How can a small helical protein grip a surface that is part greasy and part polar? The target, a pentatricopeptide repeat-containing protein from Dipteronia, presents helices and loops where aromatic and aliphatic side chains lie among histidines and charged groups. A binder has to cover the nonpolar patches without stranding the polar groups beside them.

Target sequence: MHLFTVIQSTEIFRRHYQMVEQGIHPDKMTYNSLILGHLREGKLSKVEDLVSDMKINGLNPKADTYNILVKGFCELNNFGEAYIWYREMFENGFLPSHSICNELATGLKREGRLKEAQIISSEMSIKGMDVM

The starting design is a 76-residue minibinder with two helices: MSKEEKELIKFMTFAAQEIAVEVVKEARKVAKERGISLEEAQKIVAKEKKDEAFKEFLARVEKYLEEQAKKRAKKQ

Computed backbone of the complex, before any changes:
Amino acid sequence: MHLFTVIQSTEIFRRHYQMVEQGIHPDKMTYNSLILGHLREGKLSKVEDLVSDMKINGLNPKADTYNILVKGFCELNNFGEAYIWYREMFENGFLPSHSICNELATGLKREGRLKEAQIISSEMSIKGMDVM
Amino acid sequence: MSKEEKELIKFMTFAAQEIAVEVVKEARKVAKERGISLEEAQKIVAKEKKDEAFKEFLARVEKYLEEQAKKRAKKQ
């Protein structure tokens, strides 16, 4: 089995670790990868910690990071948290894709959060006219 | 490369990246305690913790592989 053969070589593991270590000050791509991975595992406190840590390190989240957060919480059916990240994304001048915004608005409607869903629809209409 | 090998490489990269962020967090503490720049503290902590960081990396890989072995046993 190929996996077993790879496992038995500590030197292969050492070389892989060293390659990653040598190429890295943690950058936005590092934080995005970690955020996505912890989101998929439902580890929400780690996600919040990573976003806070990237900001402290001067790596301000942009569209790519916010898309990961909004889409990820929608996939977890955590539309309340997704809306919190949508607000931050919008206030920083970014807007998720039309598909993600529709998914979020639909999820908020199902939870009875109609005012928030209307806000998203209004904001999509204003910005989407220039993008669509 | 097999699917299992690709997933192992992805896990190893993720674990290494996670440890790098942990080193930066420790470096922030060191920078505050010693009154030095974060950049200088990162160099100190990375160098001082090199062997411990790799041992932590190996421990995470071993745990991952044990979990994968359990998944195969359940599917038998």

Every structure and outcome here comes from computational prediction, not from an experiment. Each variant is made from, and compared with, the best design so far, called the template.

## Variant 1: F54M

Q: What happens when F54M replaces a ring on the binder's second helix with a flexible chain?

A: Predicted binding is stronger, and this becomes the template. Phe54 lay against the target's Arg14 and Tyr17, whereas Met54 keeps Tyr17 and reaches Val20 and Glu21. The binder's Leu8, Ala20 and Phe57 also gain contacts, so a pliable side chain may let the surfaces settle together.

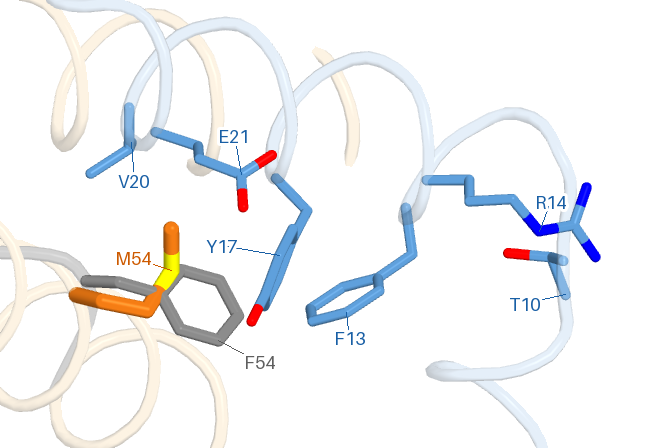
F54M, with the old side chain gray, the new one orange and target residues, including Arg14, Tyr17, Val20 and Glu21, blue. Each close-up shows one of several predicted models, with close polar atoms joined by dashes; only those that persist from model to model count as bonds in the text.

## Variant 2: L58P and E62R

Q: How does the second helix take L58P together with E62R?

A: The predicted effect is negative. Leu58 touched the target's Phe4, Phe13 and Tyr17, and Glu62 touched Phe4. Neither replacement holds a lasting contact, and the binder repositions. Proline may distort the helix, though the two swaps cannot be judged separately.

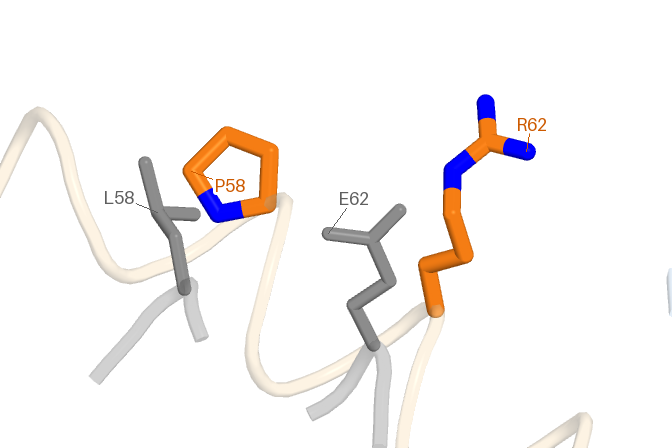
L58P and E62R, with the old binder laid onto the new pose and no target residue near enough to draw.

## Variant 3: I9Y and M54R

Q: What comes of pairing I9Y on the first helix with M54R on the second?

A: Predicted binding is about the same, so the template stands. Tyr9 keeps Ile9's contact with the target's Ile12 and adds His16. Arg54 gives up the target's Val20 and Glu21 but hydrogen-bonds to Tyr17. Gains and losses may cancel, or both swaps may matter little.

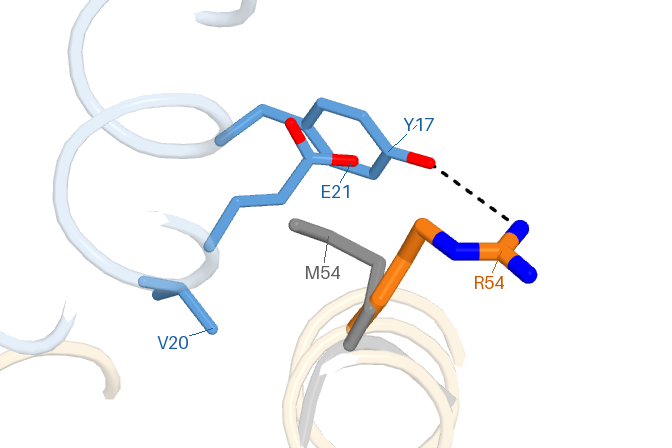
M54R beside the target's Tyr17, Val20 and Glu21.

## Variant 4: E39K

Q: Does reversing a charge on the second helix with E39K matter?

A: The prediction hardly moves. Neither Glu39 nor Lys39 consistently touches the target, which probably leaves either charge facing water.

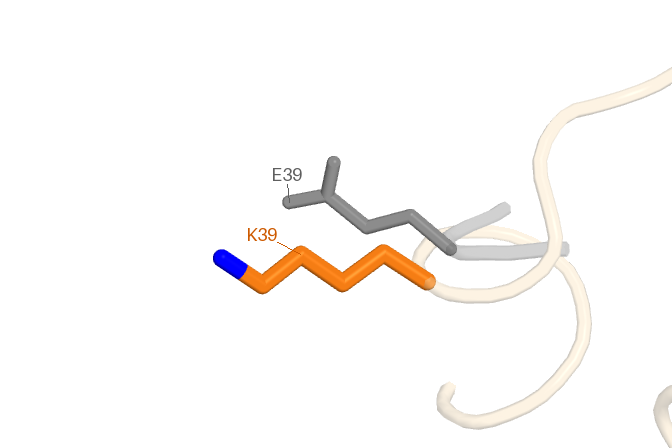
E39K, with no target residue near enough to draw.

## Variant 5: F14H and R28N

Q: What do F14H and R28N, both on the first helix, do together?

A: This variant comes out far behind in the prediction. Phe14 covered the target's Leu34, Gly37 and His38, but His14 retains only Leu34. The short, neutral Asn28 preserves Arg28's hydrogen bond to the target's Asn57 while losing the salt bridge with Asp53 and the contact with Ile56. Either loss could contribute.

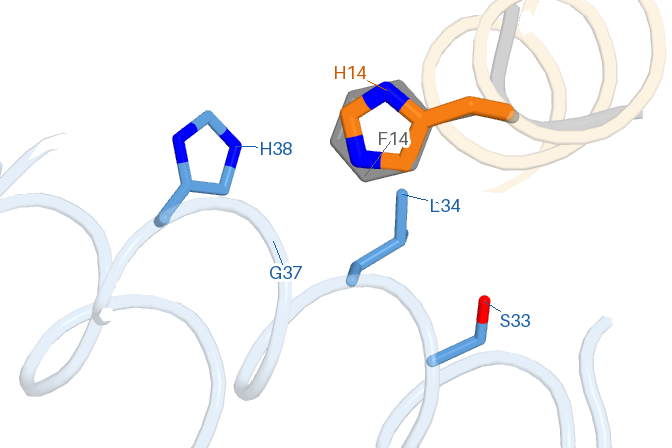
F14H near the target's Ser33, Leu34, Gly37 and His38.

## Variant 6: M54F and F57Y

Q: What if M54F restores the original ring while F57Y adds a hydroxyl nearby?

A: The pair is predicted to diminish binding. Phe54 trades the target's Val20 and Glu21 for Phe13 and Arg14. Tyr57 stays on the target's Phe13, meets Tyr17 and hydrogen-bonds to His16, but leaves Val20. The result agrees with variant 1's preference for methionine over phenylalanine, so Tyr57's own effect is unclear.

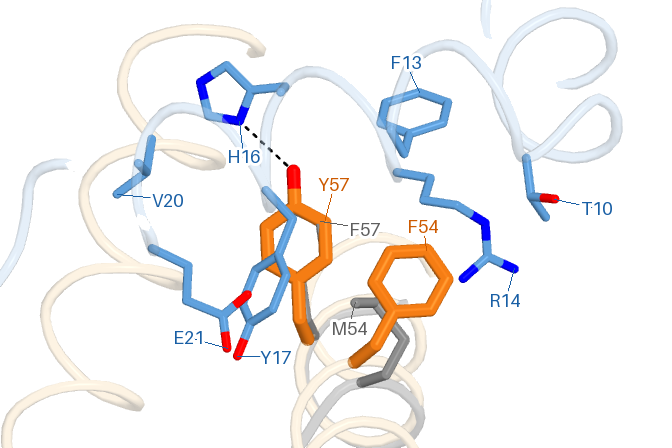
F57Y and M54F among target residues including Phe13, Arg14, His16, Tyr17 and Val20.

## Variant 7: Q42R

Q: How does a longer, charged side chain fare on the second helix, through Q42R?

A: The predicted effect is neutral, and Gln42 stays. It only grazed the target's His25, while Arg42 rests against that ring and hydrogen-bonds to the backbone of Gly23. A bond that replaces one to water may bring little net gain.

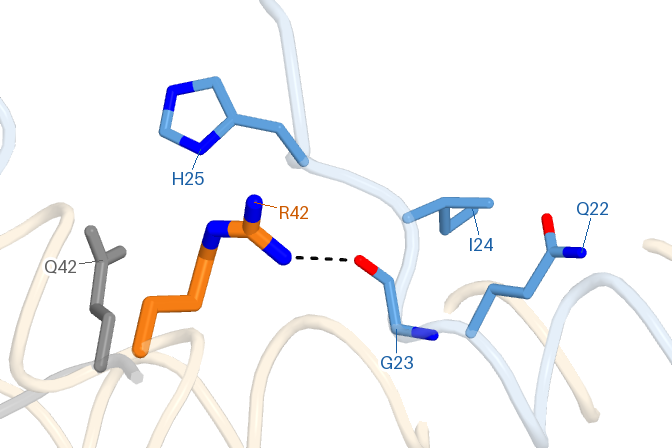
Q42R beside the target's Gln22, Gly23, Ile24 and His25.

## Variant 8: F14Y and F57D

Q: What follows when F14Y and F57D change a phenylalanine on each helix?

A: Predicted binding is much weaker. Tyr14 holds the target's Leu34 and Gly37 but loses His38. Asp57 abandons the target's Phe13, His16 and Val20 for a hydrogen bond to Thr10, and the binder shifts. A small carboxylate is a poor cover for a greasy patch, but Tyr14 may share the blame.

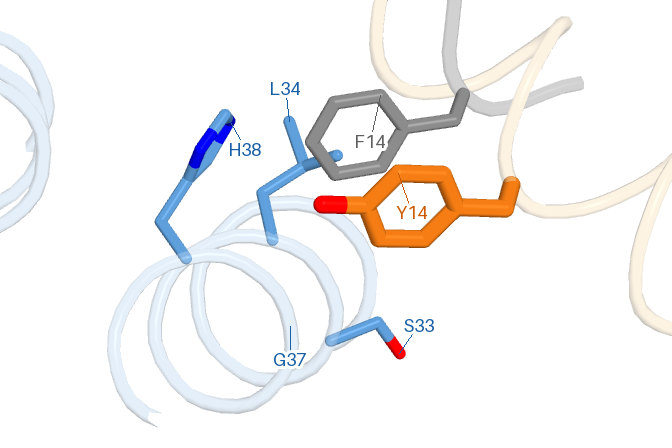
F14Y near the target's Ser33, Leu34, Gly37 and His38.

## Variant 9: F14H

Q: What does F14H do alone?

A: It comes out behind in the prediction. His14 keeps the target's Leu34 and hydrogen-bonds to Ser33, but no longer reaches Gly37 or His38. Glycine leaves room for a broad ring to lie against the target helix, and phenylalanine seems to fill that space best. The steeper fall in variant 5 suggests that R28N carried its own cost.

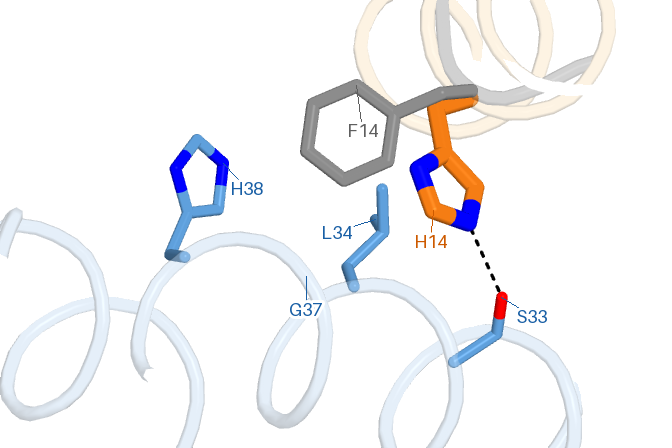
F14H with the target's Ser33, Leu34, Gly37 and His38.

## Variant 10: E18P

Q: How does E18P, midway along the first helix, affect the design?

A: The predicted effect is strongly negative. Glu18 rested on the target's Leu34 and hydrogen-bonded to His38, and with Pro18 the binder cannot be placed reliably. Proline lacks both the carboxylate and the backbone NH that a helix needs, so it may spoil the contact and the helix at once.

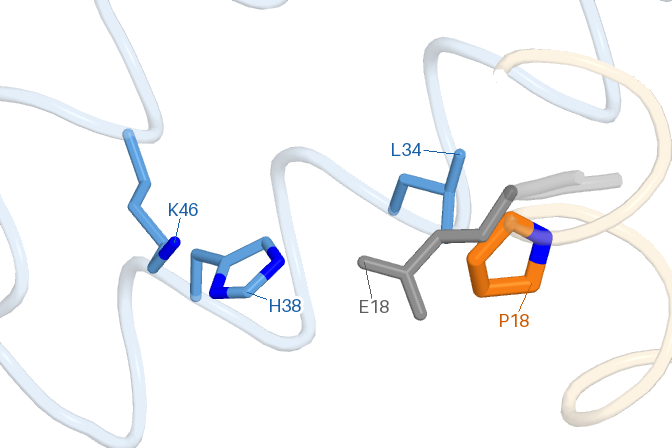
E18P near the target's Leu34, His38 and Lys46.

## Variant 11: I9Y and R28K

Q: What results when I9Y returns alongside R28K?

A: Predicted binding is weaker. Tyr9 again adds the target's His16 to Ile12. Lys28 keeps the target's Ile56 and Asn57 but, despite its positive charge, loses the salt bridge with Asp53. Arginine's broad guanidinium group may serve these neighbors better, although neither swap is tested alone.

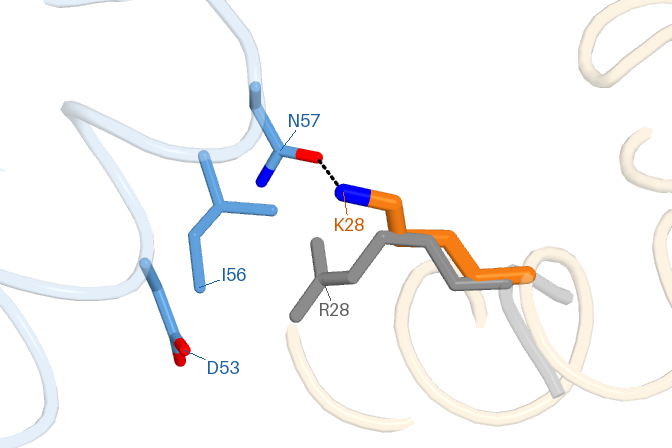
R28K beside the target's Asp53, Ile56 and Asn57.

## Variant 12: M12S and K25D

Q: Where do M12S and K25D, both on the first helix, leave the design?

A: Far behind in the prediction, with no trustworthy placement on the target. Met12 lay across the target's Ile12, Phe13 and His16, and Lys25 sat against Asp53. Serine is probably too small to cover that patch, and aspartate could repel the target's Asp53. Their shares are unknown.

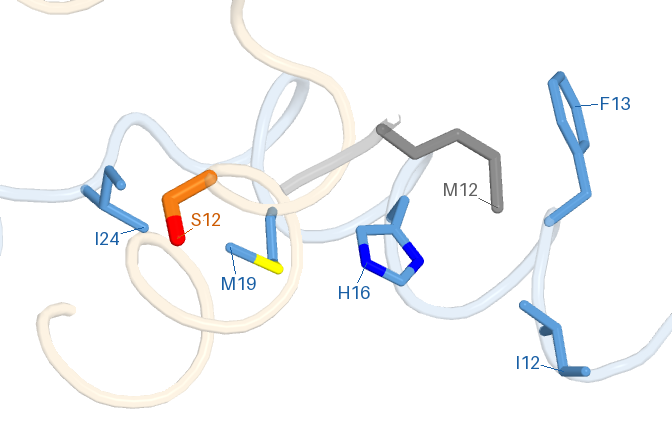
M12S, with the variant laid onto the earlier design's pose, near target residues including Ile12, Phe13 and His16.

## Variant 13: D51P and L65Q

Q: What do D51P and L65Q do in the second helix?

A: Together they are predicted to boost binding, and this becomes the template. Neither Asp51 nor Pro51 has a lasting target contact. Leu65 lay on the target's Phe4 and Ile7, whereas Gln65 only brushes Met1 and Thr5. The binder moves: its Ala16 and Gln17 meet the target's His16, and its Met12 gains Ser9 but loses Phe13. The swapped residues' own contacts do not explain the gain, which may come from the new seating.

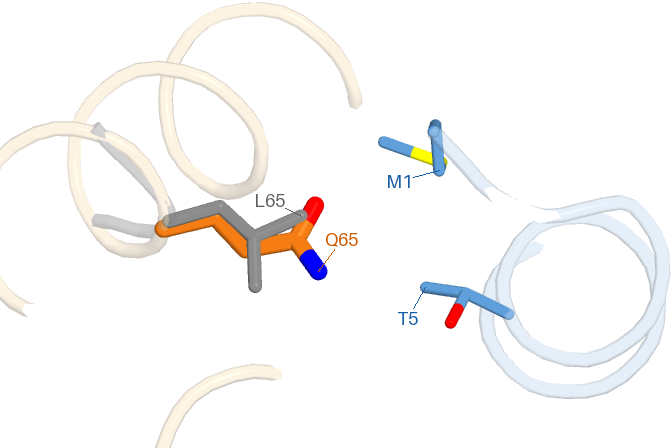
L65Q near the target's Met1 and Thr5, with the old binder laid onto the new pose.

## Variant 14: A20I

Q: What does extra bulk on the first helix do, through A20I?

A: Predicted binding is essentially unchanged. Ala20 skimmed the target's His16, Val20 and Pro26, while Ile20 presses against His16, Tyr17 and Val20. However, the binder's Gln17 loses His16, and its Val23 loses Tyr17 and Val20. The larger side chain seems to take over its neighbors' contacts.

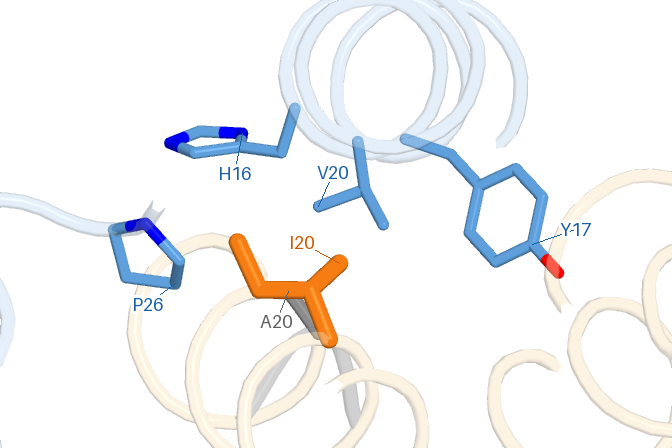
A20I among the target's His16, Tyr17, Val20 and Pro26.

## Variant 15: A20I and K49G

Q: And if A20I comes with K49G on the second helix?

A: The variant draws level in the prediction. Ile20 contacts the target's His16, Tyr17, Val20 and Pro26, but the binder's Gln17 and Val24 lose contacts. Gly49, like Lys49, only skirts the target's Tyr17, so the lysine side chain probably adds little.

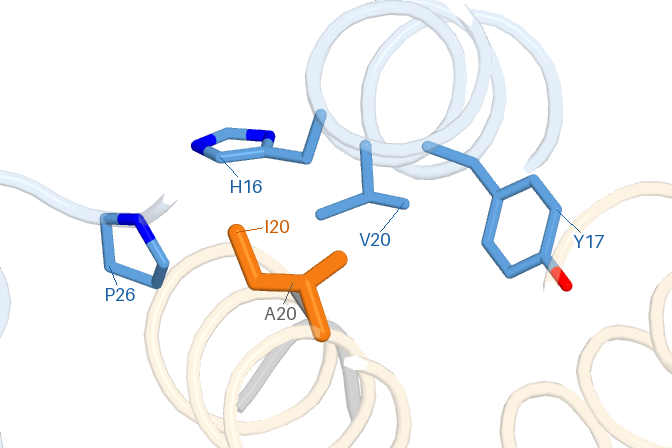
A20I, from the variant with K49G, near the target's His16, Tyr17, Val20 and Pro26.

## Variant 16: A20I and E39K

Q: How does A20I combine with E39K?

A: The predicted effect is negligible. Ile20 meets the target's Tyr17 and Val20, which the binder's Val23 again loses. Position 39 now touches the target's Gly23 with either glutamate or lysine, a contact that appears indifferent to charge.

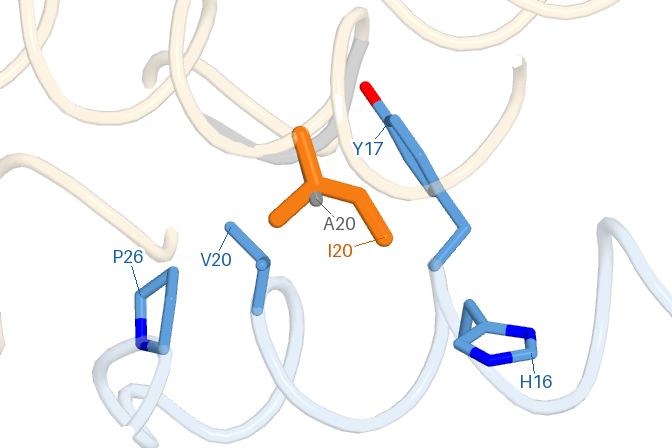
A20I, from the variant with E39K, near the target's His16, Tyr17, Val20 and Pro26.

## Variant 17: A20I and L38E

Q: What happens when A20I is paired with L38E on the second helix?

A: Predicted binding holds steady, and the template is kept. Ile20 makes the same trade as in variant 14. Leu38 had only a glancing contact with the target's Asn57 and Glu38 has no lasting one, so little seems to be at stake.

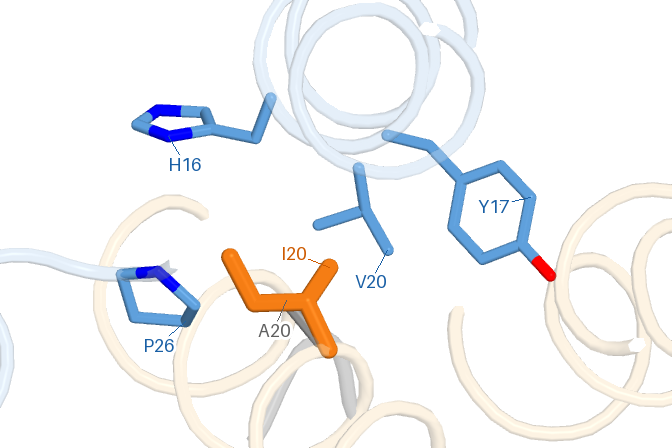
A20I, from the variant with L38E, near the target's His16, Tyr17, Val20 and Pro26.

## The final design

The best design is variant 13, carrying F54M, D51P and L65Q. It comes out far ahead of the start in the prediction, with a confidently modelled interface.

Final sequence: MSKEEKELIKFMTFAAQEIAVEVVKEARKVAKERGISLEEAQKIVAKEKKPEAMKEFLARVEKYQEEQAKKRAKKQ

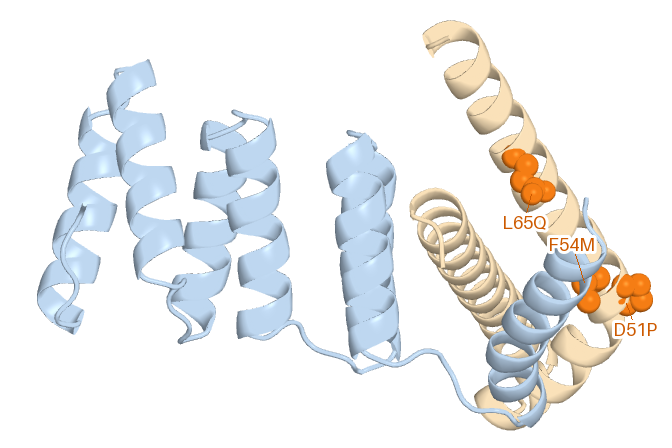
The whole final complex, with the target pale blue, the binder pale orange and the side chains that differ from the start as orange spheres.

## What this target wants

On the binder's first helix, the predictions favor phenylalanine at position 14, spread over the target's Leu34, Gly37 and His38. Binder Glu18 offers a carboxylate to the target's His38 and Lys46, and binder Arg28 engages Asp53, Ile56 and Asn57. The binder's Met12, Val21, Val23 and Val24 supply nonpolar cover, and its Lys25 lies by the target's Asp53. The case for Met12, Lys25 and Arg28 rests on paired swaps, and the valines are untested.

On the second helix, the predictions favor flexible methionine over phenylalanine at 54, and they support keeping Phe57, though it is never changed alone. Both end up against the target's Phe13. Pro51 and Gln65 are favored as a pair, while the binder's Gln42 and Lys50 make polar contacts with the target's backbone and Glu21, respectively.

The predictions argue against histidine at binder position 14 and proline at 18. Less certainly, they disfavor proline at 58, shortening Arg28, serine at 12, and aspartate at 25 or 57. Extra bulk at 20 and charge changes at 38, 39 or 42 bring no predicted gain, so a new contact is worth weighing against what it displaces.